A nanobody against a RelE/ParE family toxin from Phenylobacterium

The starting design was a 122-residue nanobody modelled against a type II toxin-antitoxin system toxin of the RelE/ParE family, from Phenylobacterium.

Target sequence: MSWEVRRTRRAEADLVDIWIYIAADSPAAAERVILKLEAAEGRLAEFPEMAPLREDLLPGVRAWAVGDYLIFYRVEPDAVEILRILHGARDLDDLIGG

Starting nanobody: QVQLVESGGGLVQAGGSLRLSCAASGRTFNIILMGWFRQAPGKERDIVAAIMNFDGNTYYADSVKGRFTISRDNAKNTVYLQMNSLKPEDTAVYYCNALETFRGPGRLGGSWGQGTQVTVSS

This is the structural model for those sequences.
């Protein structure tokens, strides 16, 4: 049985930012990126420990690359909790400061 | 799935105002953003304005900043676009959009209304 996917409010804001940024040029491209990210979240729920730990960034946080994006998440007893979805490593201060 | 119904479009003289409404129904608890796009003849759809459901943060295209205001009535699951100081360049079909984040029988990425025509005459 797969784990539940939960997103923090910050991760939802990250998805909204990605949607708006891409959809300003191409709504079709934005849909494809959002679907790819959500498919990746589903895979993380199936295999919660498949991504390596990044304890150099935050305790217990794992990071998984999807194209130009990184999904940061934590494994909870019954869920994967998506903490952030960031473009490359350029927004690491938001993750650490958050 | 979410169903979106736009209203409030019409014909208006330059300098005038219109208020668009978009009512959402169905499985609305998965909506994280509602917004407006527009499509002028022969052009791609462009974003106009958007509002996040949880914190009410807003986004505006540069071309509409200061003239358009997006707002939300949470009790009615309805988003409004107040369009002031309208210009002929604002002539387009305006589409409501809702971004959903959990899978159901429909697609992720967005639900779209059928559109409402806004025509601004000089």
């Amino acid at each position: 049985m797969s784990w539940e996917v939960r997103r923090t409010r910050r991760a939802e804001a990250d998805l909204v930012d990605i949607w708006i940024y891409i959809a300003a040029d191409s709504p079709a491209a934005a849909e494809r990126v959002i679907l790819k990210l959500e498919a990746a979240e589903g895979r993380l729920a199936e295999f919660p420990e498949m991504a390596p730990l990044r304890e150099d960034l935050l305790p217990g946080v794992r990071a998984w690359a999807v194209g130009d994006y990184l999904i940061f998440y934590r494994v909870e007893p019954d869920a994967v909790e998506i903490l952030r979805i960031l473009h490359g490593a350029r927004d690491l201060d938001d993750l650490i400061g958050g | 799935q979410v169903q979106l119904v736009e209203s409030g479009g019409g014909l208006v003289q330059a300098g005038g105002s219109l208020r668009l409404s978009c009512a959402a129904s169905g499985r609305t608890f998965n909506i994280i953003l509602m917004g407006w796009f527009r499509q002028a003849p022969g052009k791609e759809r462009d974003i106009v304005a958007a509002i996040m459901n949880f914190d009410g943060n807003t986004y505006y295209a540069d071309s509409v900043k200061g003239r358009f205001t997006i707002s939300r009535d949470n009790a009615k699951n309805t988003v409004y676009l107040q369009m002031n100081s309208l210009k002929p360049e604002d002539t387009a079909v305006y589409y409501c959009n809702a971004l959903e984040t959990f899978r159901g029988p429909g697609r992720l990425g967005g639900s779209w209304g059928q559109g409402t025509q806004v025509t601004v005459s000089s």

Residues are numbered sequentially along each chain, not by an antibody scheme. The nanobody lay along a target helix, with Ile32 and Leu33 of CDR1 and Met52, Phe54 and Tyr59 of CDR2 covering the target's Arg9, Ala13, Val16, Trp19 and Ile20. Framework residues Phe37 and Ile47 continued the contact over the target's Ile20, Ala23, Ala24 and Pro27. From CDR3, Leu99 rested on the target's Trp19, Leu108 met its Leu35 and Glu38, and Thr101 hydrogen-bonded to Arg7 on a target strand.

All structures and binding effects here were computed, and only experiments could confirm them. Each mutant was made from, and compared with, the best nanobody so far, called the parent.

1. Glutamine in place of Thr101 and tryptophan in place of Arg107 gave a predicted loss. Thr101 had hydrogen-bonded to the target's Arg7, while Arg107 only grazed its Leu35. The mutant could not be placed reliably on the toxin, so its contacts were unknown, and neither replacement could be singled out.

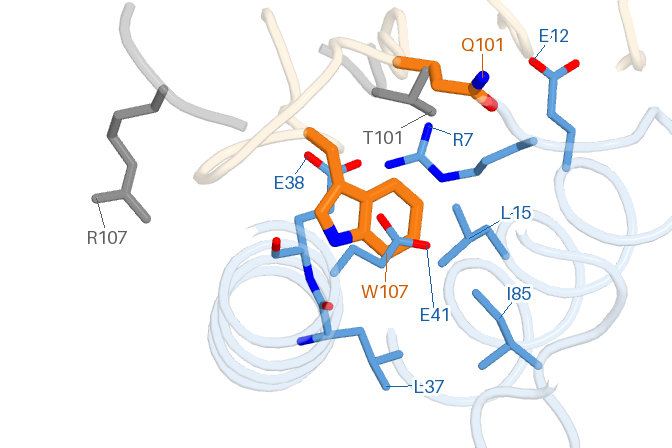
Trp107 and Gln101 overlaid on the parent's pose near target Arg7, Glu12 and Glu38, with old side chains gray, new ones orange and target residues blue. Dashes in these pictures mark polar contacts in a single prediction; the text counts only contacts that most of the models share.

2. With valine in place of Ile32, threonine for Leu33, glutamine for Met52 and isoleucine for Phe54, the modelled interaction got weaker. The original residues had covered the target helix from Arg9 to Ile20. No dependable binding geometry emerged, perhaps because smaller or more polar side chains covered its nonpolar face less well.

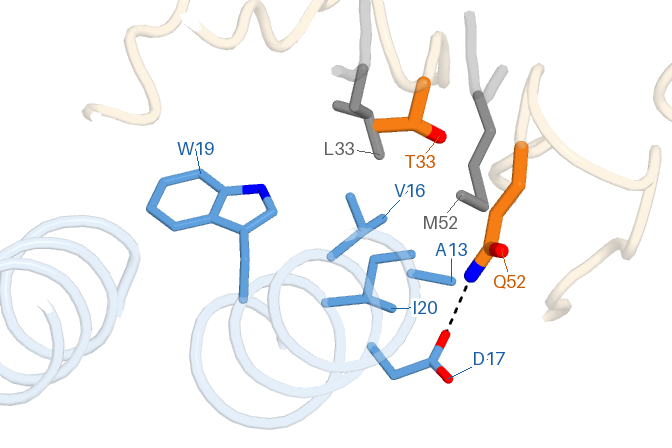
Gln52 and Thr33 with target Ala13, Val16, Asp17, Trp19 and Ile20.

3. Alanine in place of Ile32, serine for Met52, aspartate for Phe54 and serine for Thr101 also brought a predicted loss. The first three removed hydrophobic bulk that had lain against the target's Arg9, Ala13 and Val16, a plausible cost. The mutant's position was uncertain, however, and no individual effect could be read.

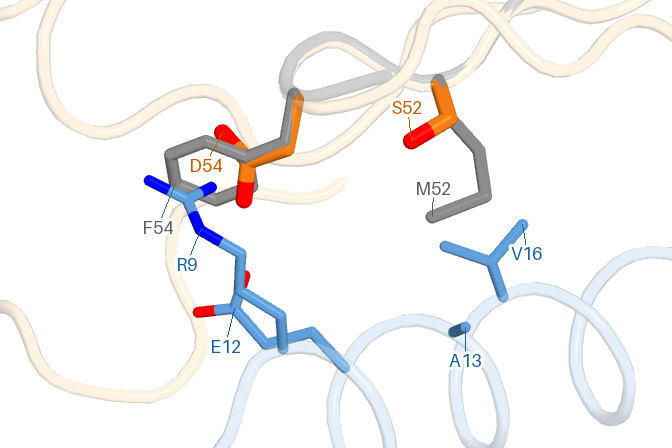
Asp54 and Ser52 superposed on the parent's pose, beside target Arg9, Glu12, Ala13 and Val16.

4. Isoleucine in place of Leu33, together with phenylalanine in place of Leu108, weakened the modelled interaction. Leu33 had sat against the target's Val16, Trp19 and Ile20, and Leu108 against its Leu35 and Glu38. The model found no convincing placement. Both replacements kept hydrophobic character, suggesting that shape mattered at one site or both.

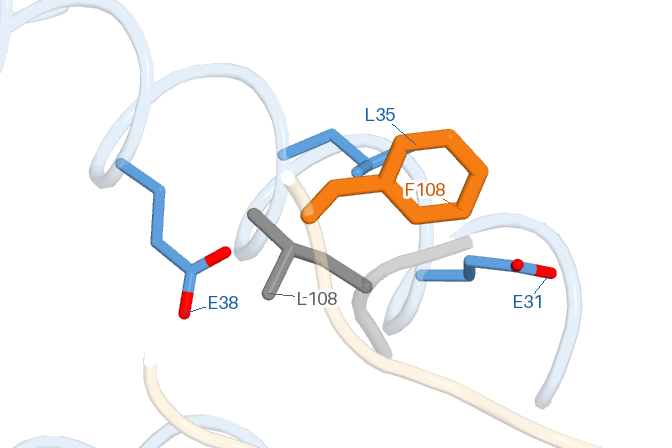
Phe108 with target Glu31, Leu35 and Glu38.

5. Phenylalanine in place of Ile32, on its own, produced a predicted loss. The isoleucine had rested on the target's Val16, and the mutant had no well-defined binding mode. A rigid aromatic ring may have been hard to accommodate where a compact aliphatic side chain had fitted.

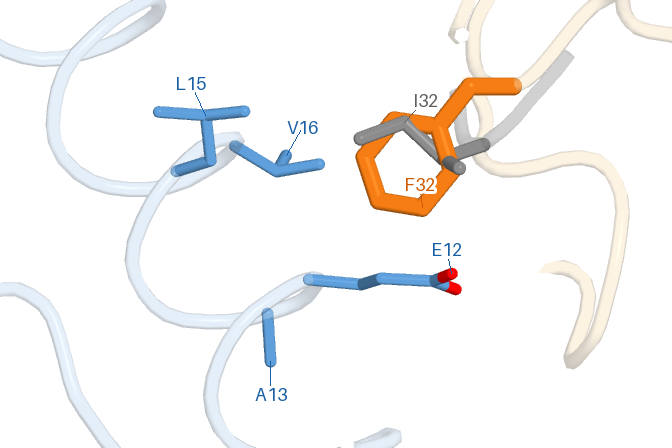
Phe32 with target Glu12, Ala13, Leu15 and Val16.

6. The modelled interaction weakened with tyrosine in place of Arg103 and serine in place of Gly109. Arg103 had made no consistent contact, and Gly109 only brushed the target's Trp19, Glu31 and Ile34. The mutant could not be positioned with confidence, and those sparse contacts did not explain why.

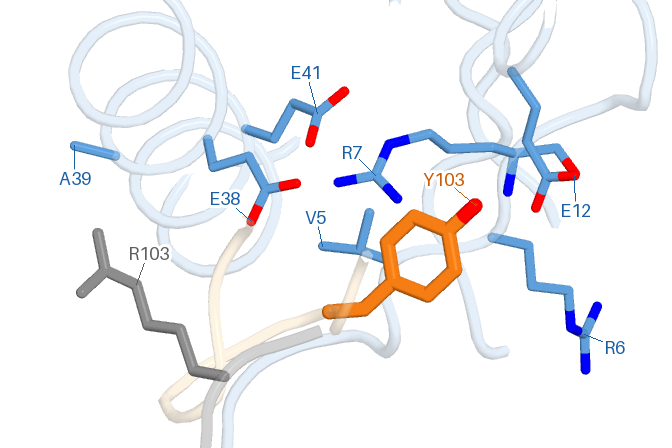
Tyr103 overlaid on the parent's pose, near target Val5, Arg6, Arg7 and Glu38.

7. A predicted loss followed from isoleucine in place of Leu33 and tryptophan in place of Arg103. The leucine had touched the target's Val16, Trp19 and Ile20, whereas the arginine had no stable partner. As in mutant 4, the placement was unreliable. Isoleucine branches nearer the backbone than leucine and may have fitted poorly, but it was never tested alone.

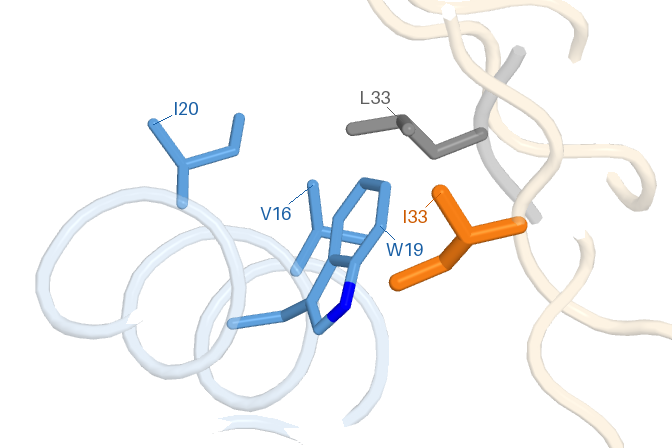
Ile33 with target Val16, Trp19 and Ile20.

8. Arginine in place of Leu33 made the modelled interaction weaker. This single replacement put a long, charged side chain where leucine had met the target's Val16, Trp19 and Ile20. No trustworthy complex resulted, plausibly because that nonpolar patch offered nothing to compensate a buried charge.

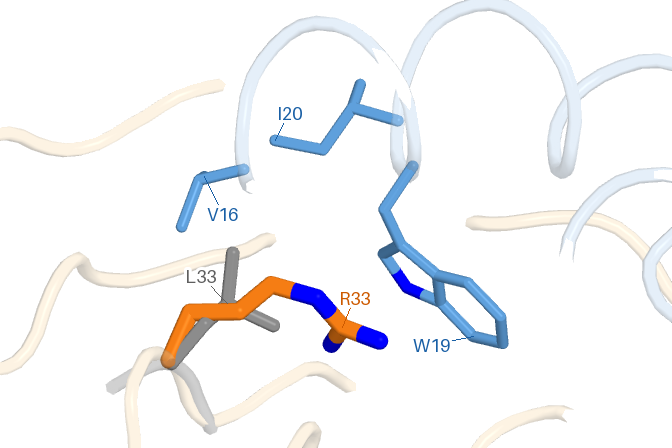
Arg33 superposed on the parent's pose, with target Val16, Trp19 and Ile20.

9. Serine in place of Asn97, isoleucine for Glu100, phenylalanine for Leu108 and asparagine for Gly109 added up to a predicted loss. Of these CDR3 residues, only Leu108 had made substantial contact, with the target's Leu35 and Glu38. Asn97 and Gly109 had skimmed its Trp19. The mutant's orientation was unresolved, leaving the cause open.

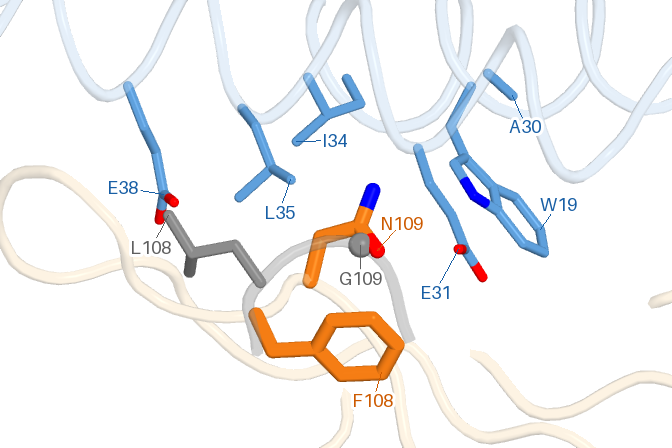
Phe108 and Asn109 with target Trp19, Glu31, Ile34, Leu35 and Glu38.

10. Asparagine in place of Phe102 left the modelled interaction essentially unchanged, and the parent was kept. The ring had only grazed the target's Val5, Arg7 and Glu38, and asparagine still brushed the latter two. An aromatic group apparently contributed little here.

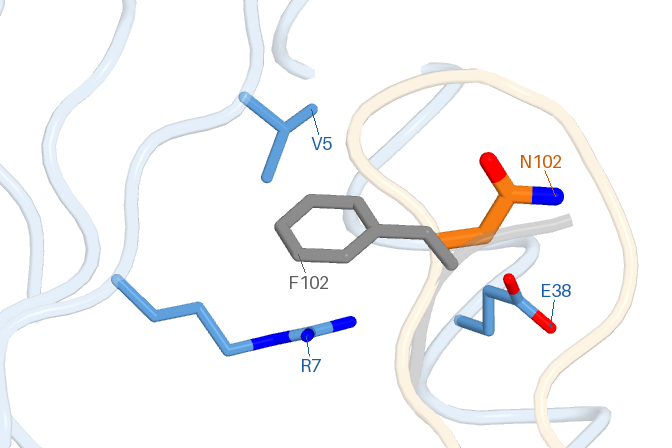
Asn102 with target Val5, Arg7 and Glu38.

11. Histidine in place of Gly109 gave a predicted loss. The glycine had lain just within reach of the target's Trp19, Glu31 and Ile34, and the mutant could not be placed securely. The position may have lacked room for a side chain or needed glycine's backbone freedom, either of which would also fit mutants 6 and 9.

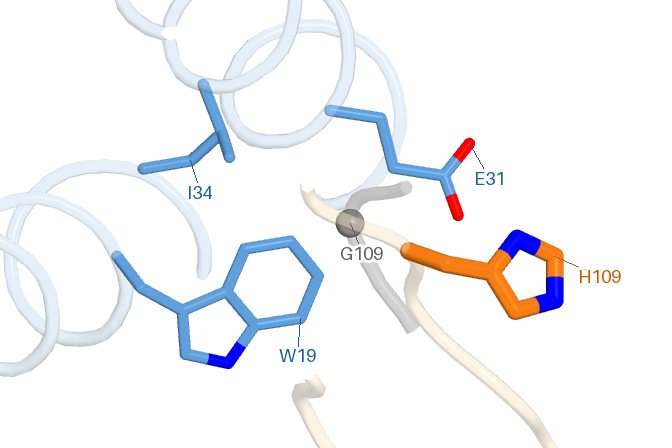
His109 overlaid on the parent's pose, beside target Trp19, Glu31 and Ile34.

12. With valine in place of Ile32, serine for Leu33, proline for Arg103 and serine for Gly110, the modelled interaction again got weaker. The CDR1 replacements trimmed side chains that had covered the target's Val16, Trp19 and Ile20, while the CDR3 positions had made little or no contact. Lost hydrophobic cover was a reasonable suspect, though there was no reliable structure to check.

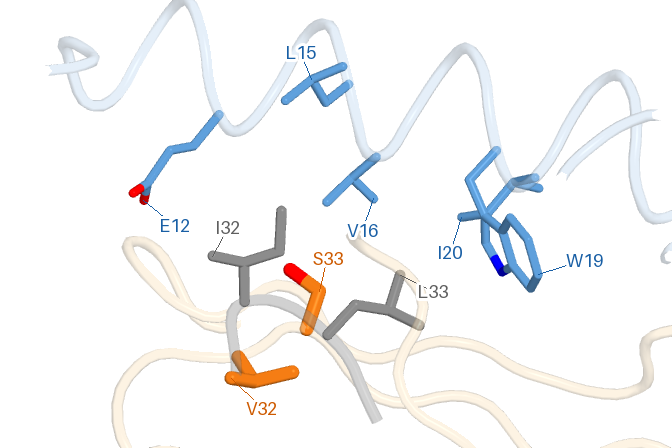
Ser33 and Val32 superposed on the parent's pose, near target Val16, Trp19 and Ile20.

13. Alanine in place of Gly110 produced a large predicted gain, and this mutant became the parent. Glycine had scarcely reached the target's Glu31, whereas alanine sat against both Glu31 and Trp19. The binder's Asn97 also gained a hydrogen bond to Trp19, although Leu33 lost its contact with the target's Ile20. The methyl group probably filled a small space beside the indole ring, and may also have steadied the backbone.

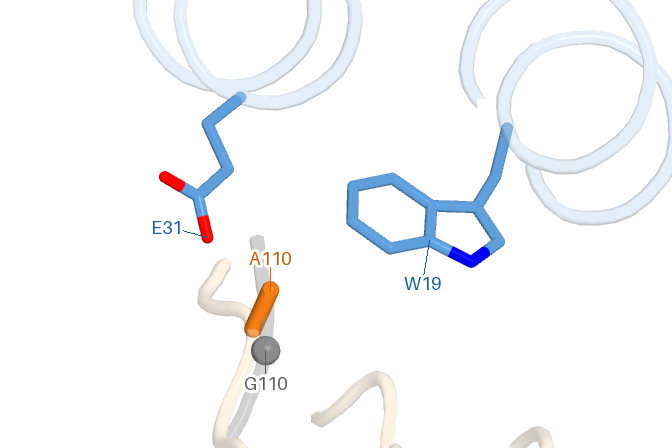
Ala110 with target Trp19 and Glu31.

14. Threonine in place of Leu33, valine for Met52, histidine for Arg103 and lysine for Ala110 caused a large predicted loss. Leu33 and Ala110 had both touched the target's Trp19, and Met52 had lain along its Glu12, Ala13 and Val16. The mutant had no credible placement. Disturbing two neighbours of Trp19 may have been costly, but the replacements could not be separated.

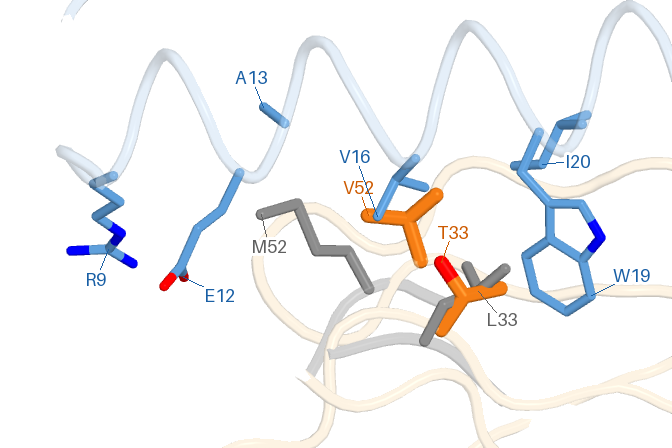
Val52 and Thr33 with target Ala13, Val16, Trp19 and Ile20.

15. Lysine in place of Met52 and isoleucine in place of Phe102 strengthened the modelled interaction, and both were carried forward. Lysine gave up methionine's contacts with the target's Glu12 and Ala13, but kept Val16 and formed a salt bridge with Asp17. Ile102 merely brushed the target's Arg7. Elsewhere, the binder's Leu33 and Ala50 picked up the target's Ile20 and Ile47 reached its Ala23, while Leu108 left Arg7. Lysine's nonpolar stem and charged tip seemed well suited to this edge of the patch, although its effect was not isolated.

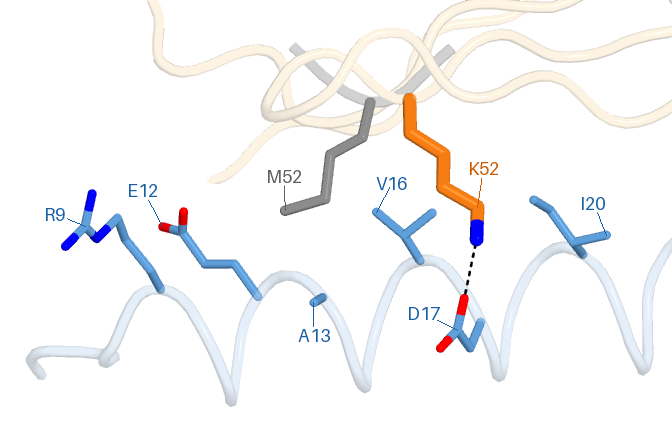
Lys52 with target Glu12, Ala13, Val16, Asp17 and Ile20.

16. Serine in place of each of Asn57, Thr101 and Ile102, with proline in place of Gly106, gave a predicted gain and became the parent. Thr101 had by then been hydrogen-bonding to the target's Glu12; Ser101 bonded to both Glu12 and Arg7. Ser102 made a backbone hydrogen bond to Arg7, while Pro106 lost the one glycine had made and only grazed the target's Glu38. Position 57 still made no consistent contact. The binder's Lys52, Leu99 and Arg107 gained contacts with the target's Ile20, Ile34 and Val5, respectively, while backbone hydrogen bonds from Gly104 to Val5 and from Leu108 to Glu38 disappeared. CDR3 seemed to have resettled against the strand, with no single replacement clearly responsible.

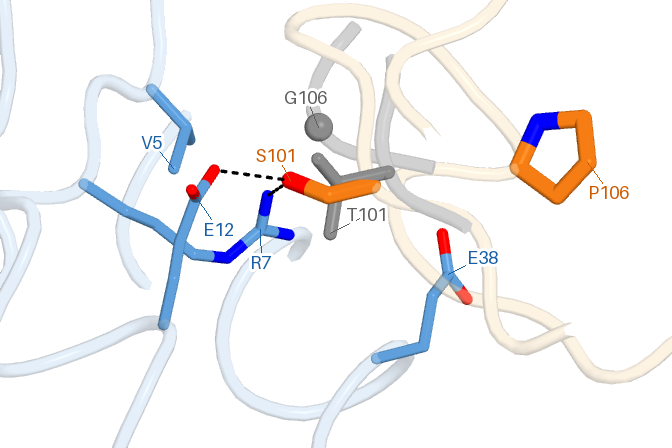
Ser101 and Pro106 with target Val5, Arg7, Glu12 and Glu38.

17. Valine in place of Tyr59 and tyrosine in place of Ser101 led to a predicted loss. Val59 still touched the target's Ile20, but Tyr101 only leaned against its Arg7 and Glu12, without serine's hydrogen bonds. The binder's Phe37, Ile47 and Ala50 lost contacts with the target's Trp19, Ala23 and Ile20, though Trp112 reached its Pro27. The missing hydrogen bonds, the smaller residue at 59, or both could have been responsible.

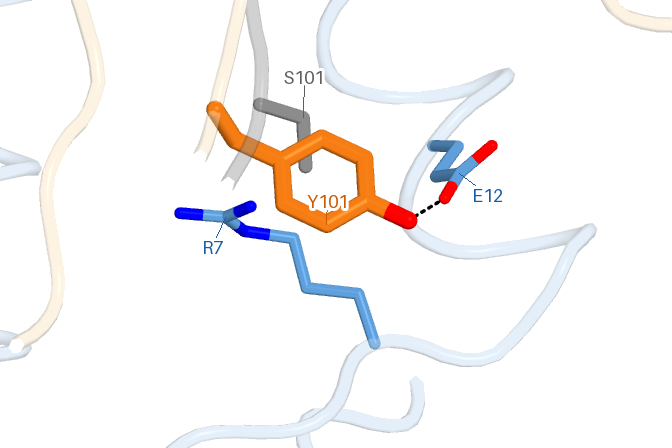
Tyr101 with target Arg7 and Glu12.

18. Aspartate in place of Ala110 made the modelled interaction much weaker. Alanine's contact with the target's Trp19 vanished, aspartate found no lasting partner, and the nanobody shifted. Its Ile32, Leu33 and Phe37 came away from the target's Glu12, Trp19 and Ala23, while Ile47, Pro105 and Pro106 made new contacts. A carboxylate was probably unwelcome beside an indole ring and the target's acidic Glu31.

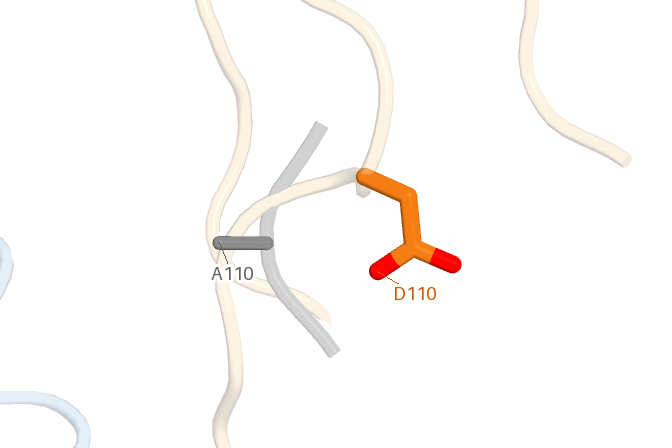
Asp110, with the parent superposed on the mutant's pose and no target residue near enough to be drawn.

19. Tyrosine in place of Leu33, arginine for Lys52, histidine for Pro106 and serine for Leu108 produced a large predicted loss. Tyr33 kept leucine's partners and added a hydrogen bond to the target's Trp19, while Arg52 kept the Asp17 salt bridge but lost Ile20. His106 made no consistent contact. Leu108 had nestled against the target's Leu15, Ile34 and Glu38, whereas serine only brushed Leu35 and Glu38. The binder's Ser102 also lost its backbone bond to the target's Arg7, and Asn97 its packing against Trp19. A looser CDR3 may have outweighed the new hydrogen bond.

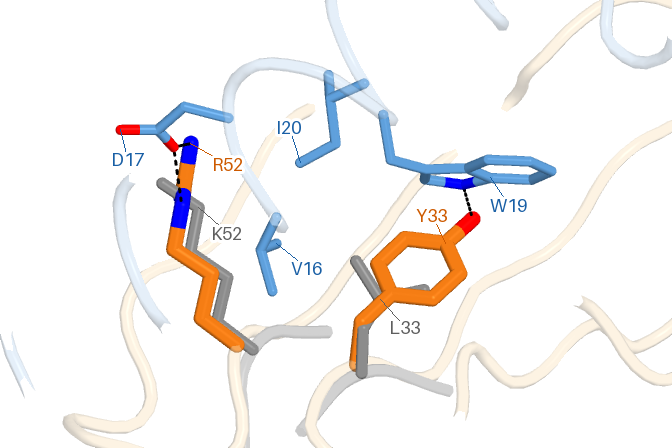
Tyr33 and Arg52 with target Val16, Asp17, Trp19 and Ile20.

The best design overall was mutant 16, a large predicted gain over the start, with a confidently modelled interface. It differed from the start by Lys52, Ser57, Ser101, Ser102, Pro106 and Ala110.

Final nanobody: QVQLVESGGGLVQAGGSLRLSCAASGRTFNIILMGWFRQAPGKERDIVAAIKNFDGSTYYADSVKGRFTISRDNAKNTVYLQMNSLKPEDTAVYYCNALESSRGPPRLGASWGQGTQVTVSS

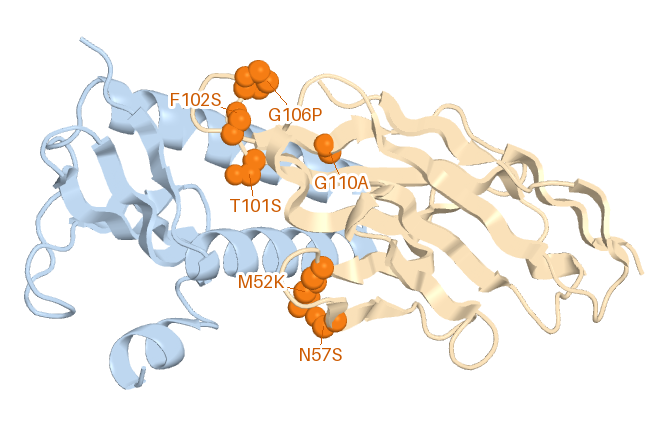
The whole final complex, with the target pale blue, the binder pale orange and side chains that differ from the start as orange spheres.

The predictions favored close, mostly nonpolar cover of the target's Val16, Trp19 and Ile20. In the binder, that meant aliphatic residues at Ile32, Leu33 and Leu99, supported by Phe37, Ile47, Ala50 and Tyr59, with Leu108 against the target's Leu15 and Ile34. Around Trp19, they favored a hydrogen bond from Asn97, glycine at 109 and alanine at 110, the only replacement shown to give a predicted gain by itself.

At the rim, the favored design matched polar groups to the target's charges: Lys52 to Asp17, Ser101 to Arg7 and Glu12, the backbone at 102 to Arg7, and Arg103 and Arg107 in salt bridges with Glu4 and Glu38. Single replacements argued against phenylalanine at 32, arginine at 33, histidine at 109 and especially aspartate at 110. Less certainly, since they came in combinations, the predictions also disfavored other substitutes for Leu33 or Leu108 and larger side chains at 101.